Interviewer: An aspartate sits among hydrophobic side chains on a helix of our target, the addiction module toxin RelE from Alphaproteobacteria. The target sequence is: MRVIWAPAALRDIDLIYTYVMAFNPDAAVHLAERLLVTGESLGELPERGRPISGDRRELLIVWPYIIRYRIDGDEVRIMRVRHGRRMPLP

The starting antibody Fv is: VH: EVQLVQSGAEVKKPGSSVKVSCKASGYTFTSYHMHWVRQAPGQGLEWIGEIDPGNGKTNYNQKFKDRATLTVDKSTSTAYMELSSLRSEDTAVYYCARPTGQFNYLFGFAIWGQGTLVTVSS VL: DIQMTQSPSSVSASVGDRVTITCKASQGIGIFRAWYQQKPGKSPKLLIYAAHNRASGVPSRFSDSGSGTDFTLTISSLQPEDFATYFCQQYKGAQYTFGGGTKVEIK

Predicted starting complex, target first:
């Protein structure tokens, strides 16, 4: 499947990188790269994340960060990347 | 408004050096890498290198690593590209460019300077 | 280094035409690619980044399709302001390279 990153999801990764960069530059780079590689893996394993509501799914492998996505035809659309300890999911 | 404003055109002789400036405004200068790209007349784009203004670390295109020097002045929010041992094939427009985001590998270059023509002729 | 082969070098087209520009990377670059538009005497303008993301203000007639080794910029219905030179770029790893460019001209 083709993986599509929404602008908001790429912005989320950039903000996570910026935040972690203040504390640990090496960890910031590795975390941002892991989030990208993990999101890309959904092209091969699109049902890897658990369903949440409607057509949305979440992938929790890069703790504590969550990749929120949906499957739309032959595309995986990555909508957001967020910290799992933020506001609860609906 | 985010802007990159470059120094004016230069005419140089072979064997000399040129130093092009790029003054940044409208954003936190030390938070984004600065890239340099050149374009010979009627030709494509060629990446020269990048610098992290926060720590001064550089990464050069291997073609230029022996002749190009990238520096910054944090107090004036200005990046510099110096190219030494100039040849006629170095005649080009030189651009500074900044990524869209702070994670250097995620986004393309959304912000470009106006370009600086460097002409190398005998 | 990752080599970028862009084709064609030029294309003559009319307003309303569908235009396609192809890039080949010498190895897989994933989503780490961009497209730029450049008009004469102007700086390059970012069109598309991270494979499928249009930059702010870029019309929906511009799109990227394909794989991390063979990908295409499509202009679905050419407009008068689209006559320009287009470049692909890869930014996987630390060595950035551009395609040779494609000039889109009025037929």
């Amino acid at each position: 499947m083709r993986v599509i990153w929404a602008p908001a999801a790429l912005r989320d990764i950039d903000l996570i990188y910026t935040y972690v960069m203040a504390f640990n530059p090496d960890a910031a780079v590795h975390l941002a790269e892991r989030l990208l590689v993990t999101g890309e893996s959904l092209g091969e394993l699109p049902e890897r994340g658990r369903p949440i509501s409607g057509d949305r799914r979440e992938l929790l492998i890069v703790w504590p960060y969550i990749i929120r996505y949906r499957i739309d035809g032959d595309e995986v659309r990555i909508m957001r990347v967020r910290h799992g300890r933020r506001m609860p999911l609906p | 408004e985010v802007q990159l404003v470059q120094s004016g055109a230069e005419v140089k002789k072979p064997g000399s050096s040129v130093k092009v400036s790029c003054k940044a405004s409208g954003y936190t200068f030390t938070s984004y890498h600065m890239h340099w790209v050149r374009q010979a007349p009627g030709q494509g784009l060629e990446w020269i290198g990048e610098i992290d203004p926060g720590n001064g670390k550089t990464n050069y295109n291997q073609k230029f690593k022996d002749r190009a020097t990238l520096t910054v002045d944090k107090s004036t929010s200005t990046a510099y590209m110096e190219l030494s041992s100039l040849r006629s094939e170095d005649t080009a427009v030189y651009y500074c460019a900044r990524p869209t985001g702070q994670f250097n590998y995620l986004f393309g270059f959304a912000i470009w300077g106006q370009g600086t023509l460097v002409t190398v002729s005998s | 280094d990752i080599q970028m082969t862009q084709s064609p070098s030029s294309v003559s087209a009319s307003v309303g035409d569908r235009v396609t520009i192809t890039c080949k990377a010498s190895q897989g670059i994933g989503i780490f690619r961009a497209w730029y538009q450049q008009k004469p005497g102007k700086s390059p303008k970012l069109l598309i980044y991270a494979a499928h993301n249009r930059a702010s203000g870029v019309p929906s007639r511009f799109s990227d399709s394909g794989s991390g080794t063979d990908f295409t910029l499509t202009i679905s219905s050419l407009q008068p302001e689209d006559f320009a030179t287009y470049f692909c770029q890869q930014y996987k790893g630390a060595q950035y390279t551009f395609g040779g460019g494609t000039k889109v001209e009025i037929k």

How do they meet?

Designer: Numbering each chain sequentially, that residue is target Asp14, which hydrogen-bonds to the backbone of VH Gln102 and Phe103 in CDR-H3. VL reaches the strand carrying target Trp5. Every structure and binding outcome here is computed rather than measured. We compare each mutant with the working design, the best so far.

Interviewer: VH Phe107, in CDR-H3, rests against target Leu10 and Asp14. Is Phe107 to Asn at least as good as the start?

Designer: No, it is predicted to fall short. No reliable pose emerges, so I can only infer that a small amide replaces the ring poorly. Phe stays.

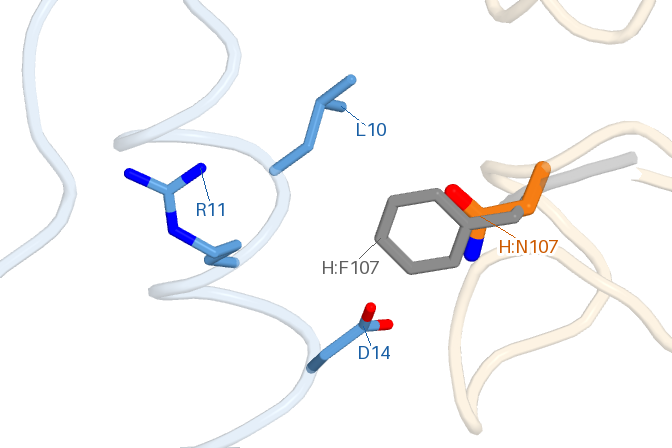
VH Phe107 to Asn, with the old side chain gray, the new one orange, and target Leu10, Arg11 and Asp14 blue. Dashes in these pictures mark polar contacts in a single prediction; some don't hold up in repeat predictions, and the text doesn't count them.

Interviewer: VL Phe32, in CDR-L1, touches target Leu36. Does Phe32 to Tyr strengthen binding?

Designer: Yes, predicted binding is stronger, and we keep it. Tyr touches the same leucine, so the contacts don't explain the gain.

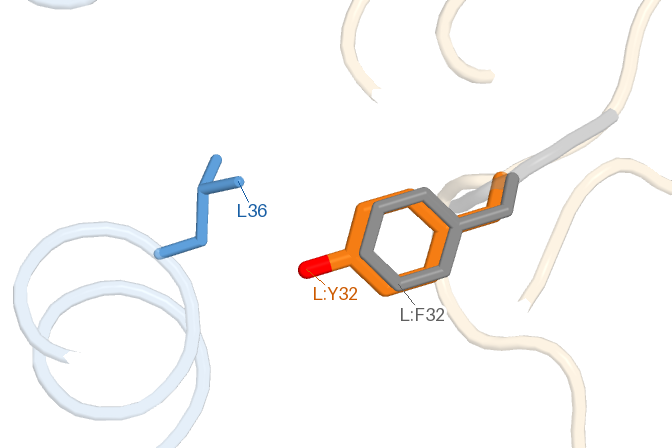
VL Phe32 to Tyr, beside target Leu36.

Interviewer: VH Leu106, in CDR-H3, lies against target Leu10, Ile13, Asp14 and Leu36. Does binding drop with Leu106 to His?

Designer: Yes, predicted binding drops sharply, and the pose is uncertain. A polar ring probably suits this largely hydrophobic patch badly.

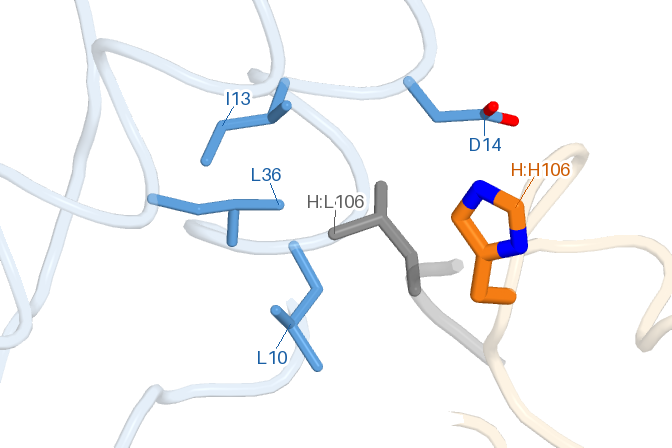
VH Leu106 to His, overlaid on the working design's pose, with target Leu10, Ile13, Asp14 and Leu36.

Interviewer: VL Gly30, in CDR-L1, has no lasting target contact. How does Gly30 to Ser rank?

Designer: Above the working design in predicted binding, so it carries forward. Ser hydrogen-bonds to target Glu40, probably giving that carboxylate a partner glycine cannot supply.

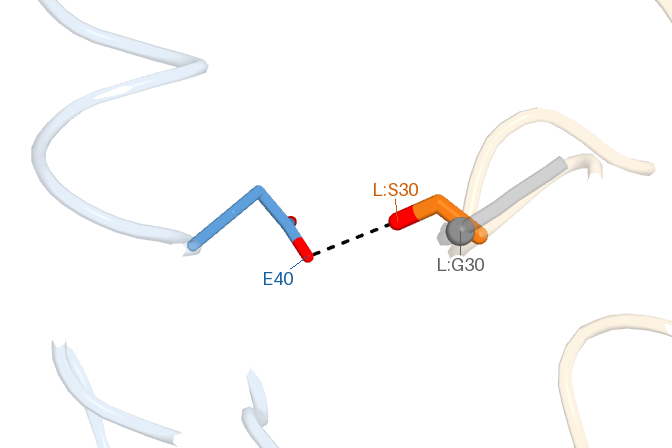
VL Gly30 to Ser, beside target Glu40.

Interviewer: Next door, VL Ile31 leans on target Trp5. Does Ile31 to Tyr at least match the working design?

Designer: No, the prediction puts it lower. Tyr hydrogen-bonds to target Trp5 and Glu40 and touches both, plus Leu36. Those added contacts don't explain the loss, though its bulk may be awkward here.

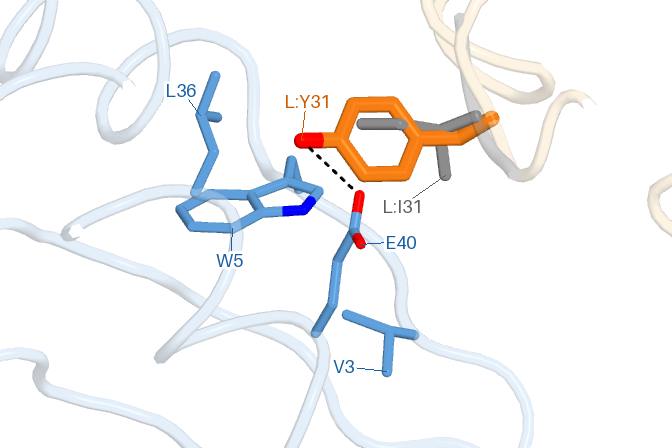
VL Ile31 to Tyr, with target Val3, Trp5, Leu36 and Glu40.

Interviewer: The ring of VH Phe103 meets target Tyr17, Ala32 and Leu36. Does Phe103 to Val tighten binding?

Designer: No, modelled binding weakens greatly. Val keeps the backbone bond to target Asp14 and touches Tyr17, but loses Ala32 and Leu36, while VH Leu106 loses target Leu10 and Asp14. Val seems too short to span this surface.

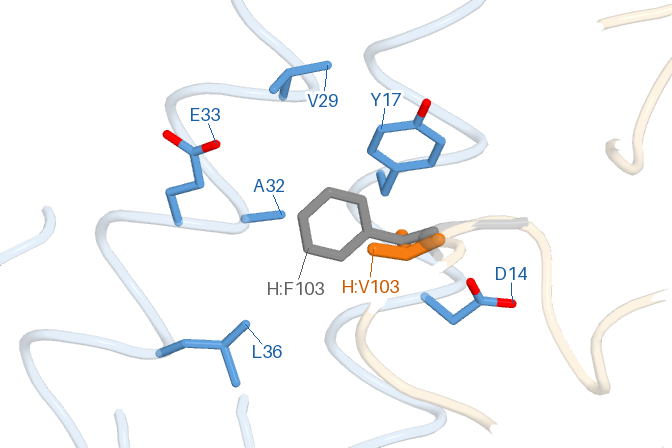
VH Phe103 to Val, with target Asp14, Tyr17, Val29, Ala32, Glu33 and Leu36.

Interviewer: Back at VH Leu106, on the patch around target Ile13, does binding fall with Leu106 to Arg?

Designer: Yes, steeply in the prediction, with no dependable pose. Burying a long, charged side chain probably costs too much, even near target Asp14.

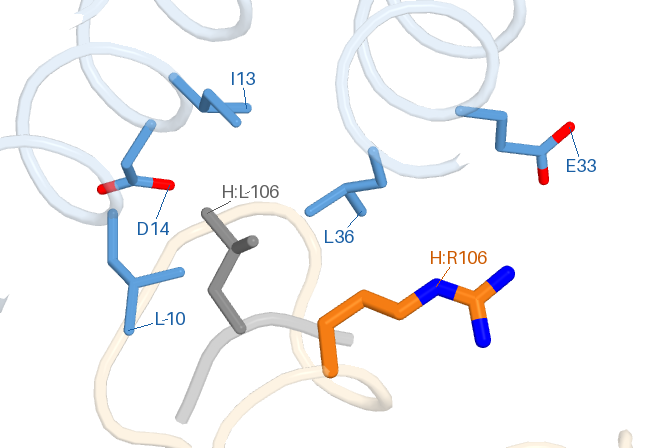
VH Leu106 to Arg, overlaid on the working design's pose, with target Leu10, Ile13, Asp14, Glu33 and Leu36.

Interviewer: VH Gly101, in CDR-H3, just grazes target Asp14. Where does Gly101 to Asp rank?

Designer: Far below the working design, as computed. Its placement is uncertain, but a side chain may crowd the loop, and like charges could add repulsion.

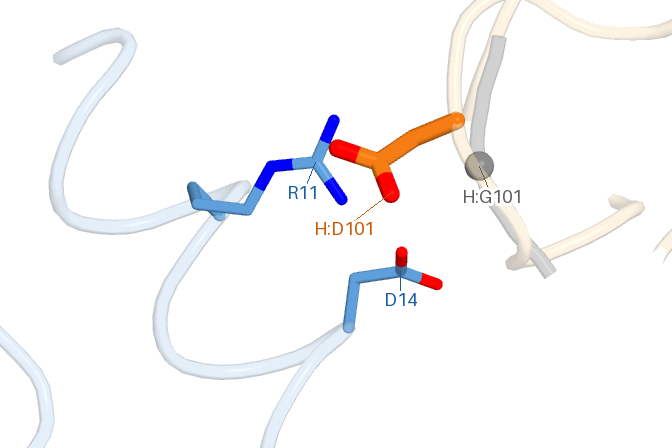
VH Gly101 to Asp, overlaid on the working design's pose, with target Arg11 and Asp14.

Interviewer: VH Phe107 now covers target Leu10, Arg11 and Asp14. Does Phe107 to Leu hold its own?

Designer: No, it is predicted to fall far short. Leu makes no stable target contact. Taken with the Asn mutant, that suggests the ring's reach and flat face matter beyond simple hydrophobicity.

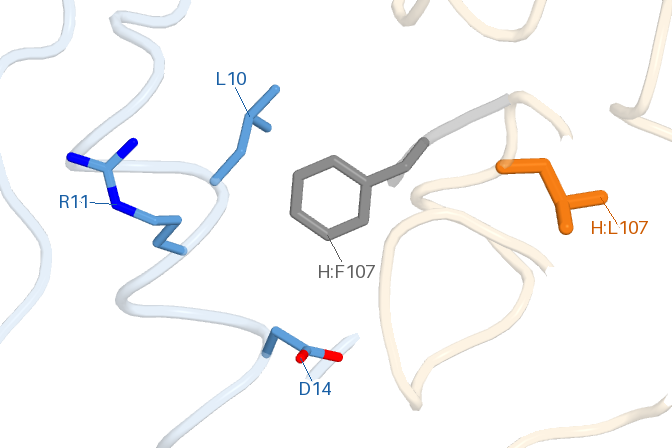
VH Phe107 to Leu, with target Leu10, Arg11 and Asp14.

Interviewer: VH Asp52, in CDR-H2, has no consistent partner on the target. Does Asp52 to Tyr bring stronger binding?

Designer: Yes, modelled binding improves, and Tyr joins the working design. It lies against target Met21, whose flexible, sulfur-containing side chain probably suits an aromatic ring better than a short carboxylate.

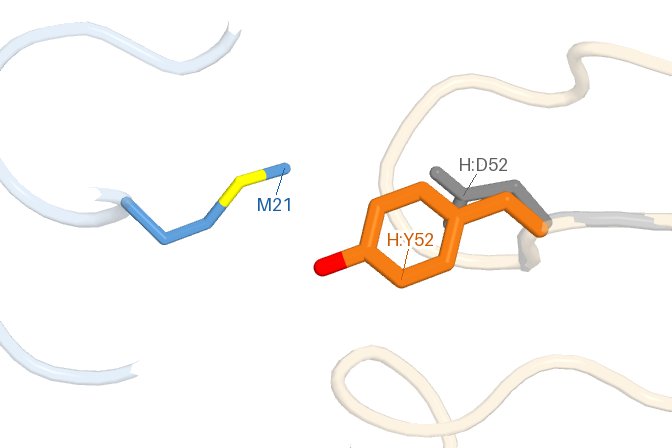
VH Asp52 to Tyr, beside target Met21.

Interviewer: VH Gly101 still brushes target Asp14. Does binding decline with Gly101 to Asn?

Designer: Yes, a large decline is predicted, again without a trustworthy pose. Asn is neutral, so limited room or glycine's backbone freedom seems a better explanation than charge alone.

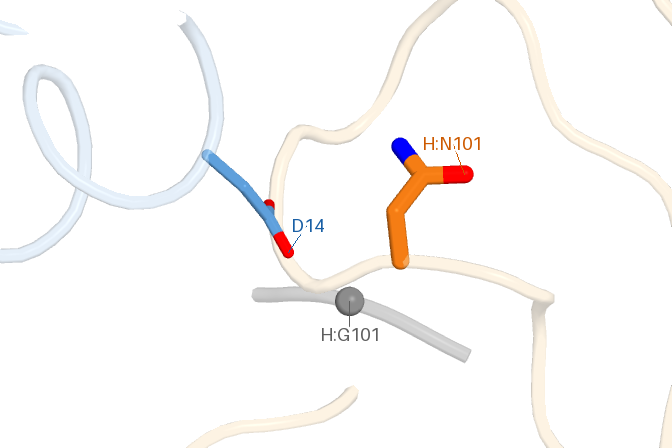
VH Gly101 to Asn, beside target Asp14.

Interviewer: VL Arg33, in CDR-L1, makes no regular target contact. How does Arg33 to Phe compare?

Designer: It ranks higher in predicted binding, and we keep it. Phe also stays off the target, but VL His52 and Ser67 pick up contact with target Arg2, and VL Gly66 forms a backbone hydrogen bond to it. VH Leu106 loses target Leu10. The benefit may be indirect, through how VL settles.

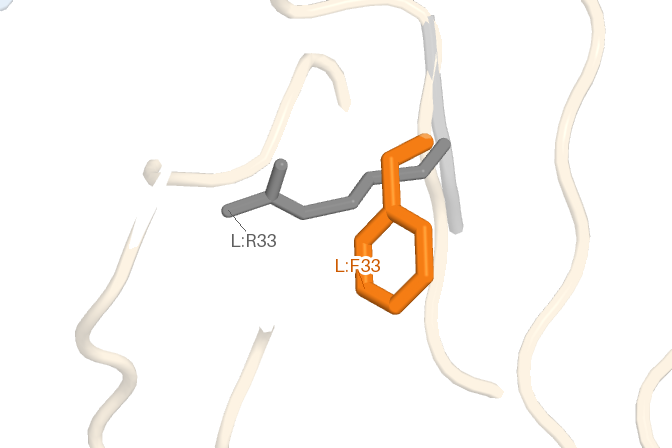
VL Arg33 to Phe, with no target residue near enough to draw.

Interviewer: VL Tyr49, in the framework, presses on target Leu10. Does Tyr49 to Ser at least equal the working design?

Designer: No, its computed binding is far weaker. Ser loses that contact, although VH Leu106 regains it. Contacts with target Arg11 and Ile4 also go, and VL His52 replaces Gly66 in bonding to target Arg2. The ring probably both covers the leucine and supports its neighbours.

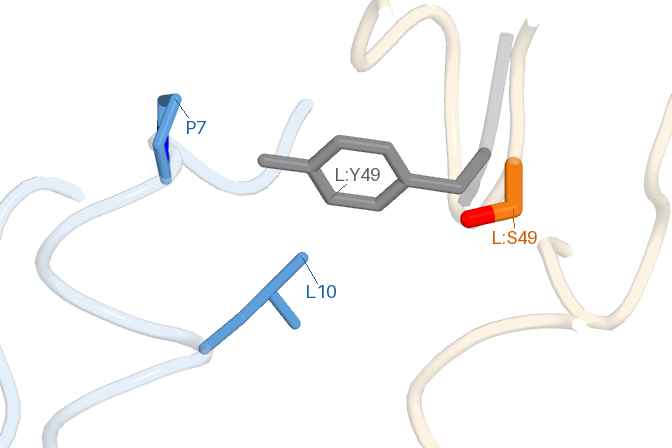
VL Tyr49 to Ser, with target Pro7 and Leu10.

Interviewer: With VH Gly101 only skimming target Asp14, does Gly101 to His improve binding?

Designer: No, predicted binding weakens greatly. His does rest on target Asp14, but VH Leu106 loses that residue, VH Phe107 loses target Arg11, and VL Gly66 loses its bond. All three replacements suggest the loop accommodates a side chain poorly here.

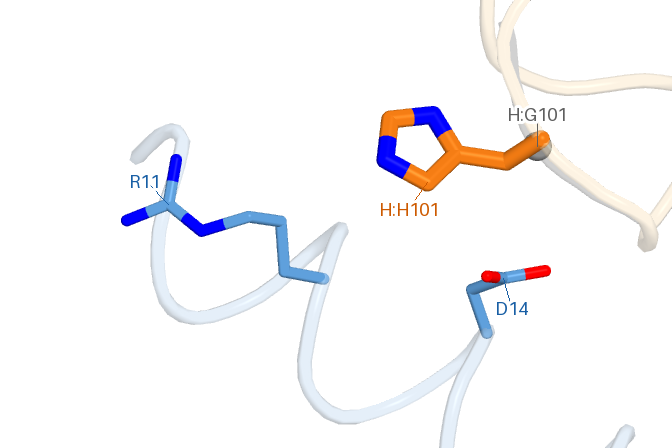
VH Gly101 to His, with target Arg11 and Asp14.

Interviewer: VL Asn53, in CDR-L2, hydrogen-bonds to the backbone of target Trp5 and touches Pro7. Does binding go down with Asn53 to Ser?

Designer: Yes, it is expected to. Ser keeps the hydrogen bond but loses target Pro7, perhaps because it is shorter. VH Phe107 also loses target Arg11, and the VL Gly66 bond disappears.

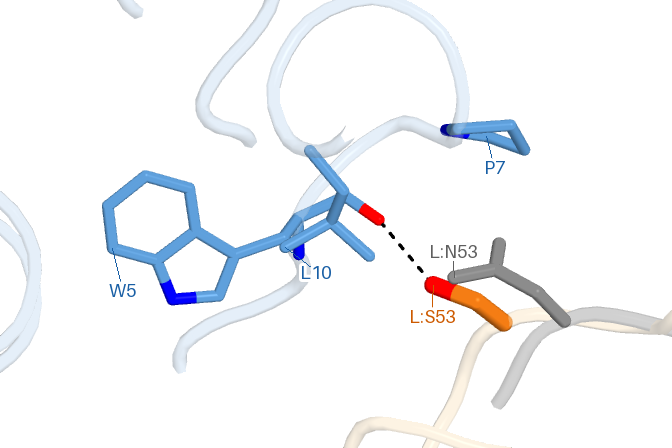
VL Asn53 to Ser, with target Trp5, Pro7 and Leu10.

Interviewer: VH Phe103 now nestles against target Tyr17, Val29 and Ala32. Where does Phe103 to Trp stand?

Designer: Far below the working design in the prediction. Trp keeps the backbone bond and adds target Ile13, Glu33 and Leu36, but loses Val29. Elsewhere, contacts with target Arg11 and Pro7 vanish, as does the VL Gly66 bond. Where Val seems too small, Trp may be large enough to shift the interface.

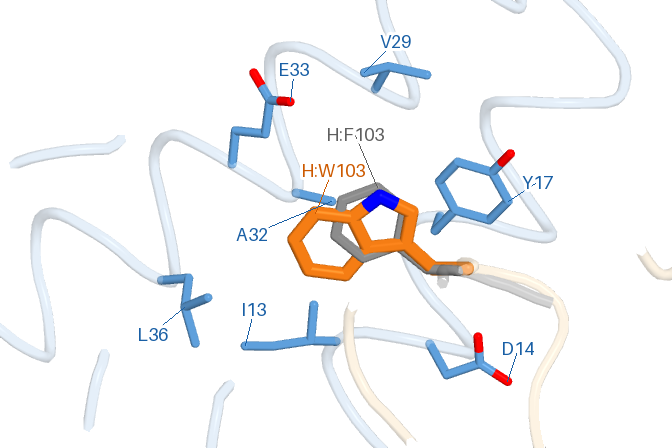
VH Phe103 to Trp, with target Ile13, Asp14, Tyr17, Val29, Ala32, Glu33 and Leu36.

Interviewer: VH Leu106 currently touches target Ile13, Asp14 and Leu36. Is Leu106 to Met at least as good?

Designer: No, modelled binding falls short. Met keeps those contacts and adds target Leu10, and VL His52 bonds to the backbone of target Trp5, but packing against target Arg11 and Arg2 is lost. Hydrophobicity probably makes it milder than His or Arg, while leucine's branched shape fits better.

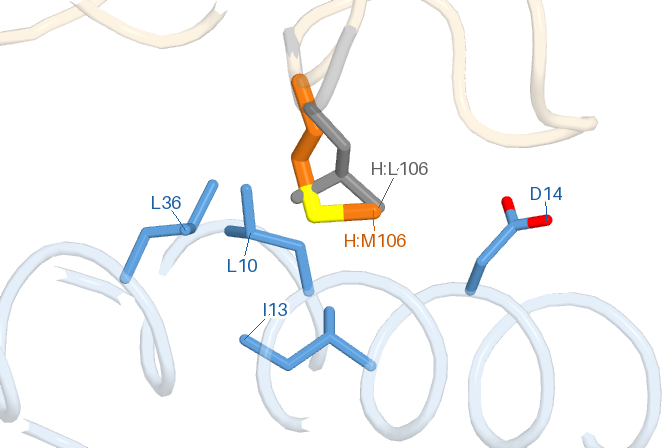
VH Leu106 to Met, with target Leu10, Ile13, Asp14 and Leu36.

Interviewer: Which design is best overall?

Designer: The one combining VH Asp52 to Tyr with VL Gly30 to Ser, Phe32 to Tyr and Arg33 to Phe. It is predicted to bind far better than the start, with a confidently modelled interface. Its sequence is: VH: EVQLVQSGAEVKKPGSSVKVSCKASGYTFTSYHMHWVRQAPGQGLEWIGEIYPGNGKTNYNQKFKDRATLTVDKSTSTAYMELSSLRSEDTAVYYCARPTGQFNYLFGFAIWGQGTLVTVSS VL: DIQMTQSPSSVSASVGDRVTITCKASQGISIYFAWYQQKPGKSPKLLIYAAHNRASGVPSRFSDSGSGTDFTLTISSLQPEDFATYFCQQYKGAQYTFGGGTKVEIK

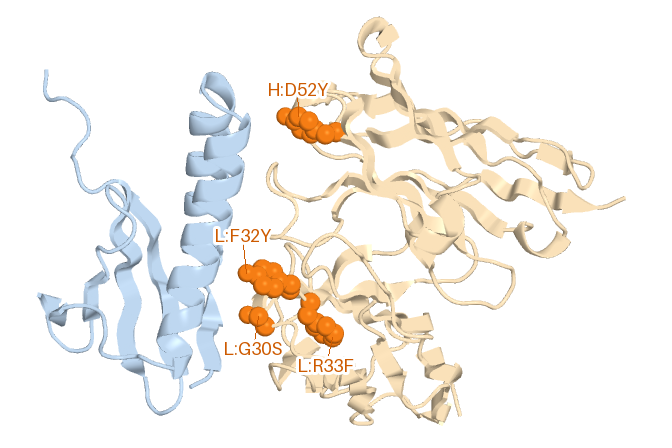
The whole final complex, with the target pale blue, the binder pale orange, and side chains differing from the start as orange spheres.

Interviewer: What does this target want from a binder?

Designer: The predictions favor a CDR-H3 that bonds to target Asp14 through its backbone and covers the surrounding hydrophobic surface with closely fitted side chains: VH Phe103, Leu106 and Phe107, with glycine kept at 101. In VL, they favor Tyr49 on target Leu10, Ile31 and Asn53 around target Trp5, Tyr32 on target Leu36, and Phe33 behind the interface. At the edges, they reward a small hydrogen-bond donor at VL 30 for target Glu40 and an aromatic ring at VH 52 for target Met21. They disfavor polar or charged replacements in the hydrophobic centre, shrinking its aromatic rings, and extra bulk at VH 103 or VL 31, even when that adds contacts.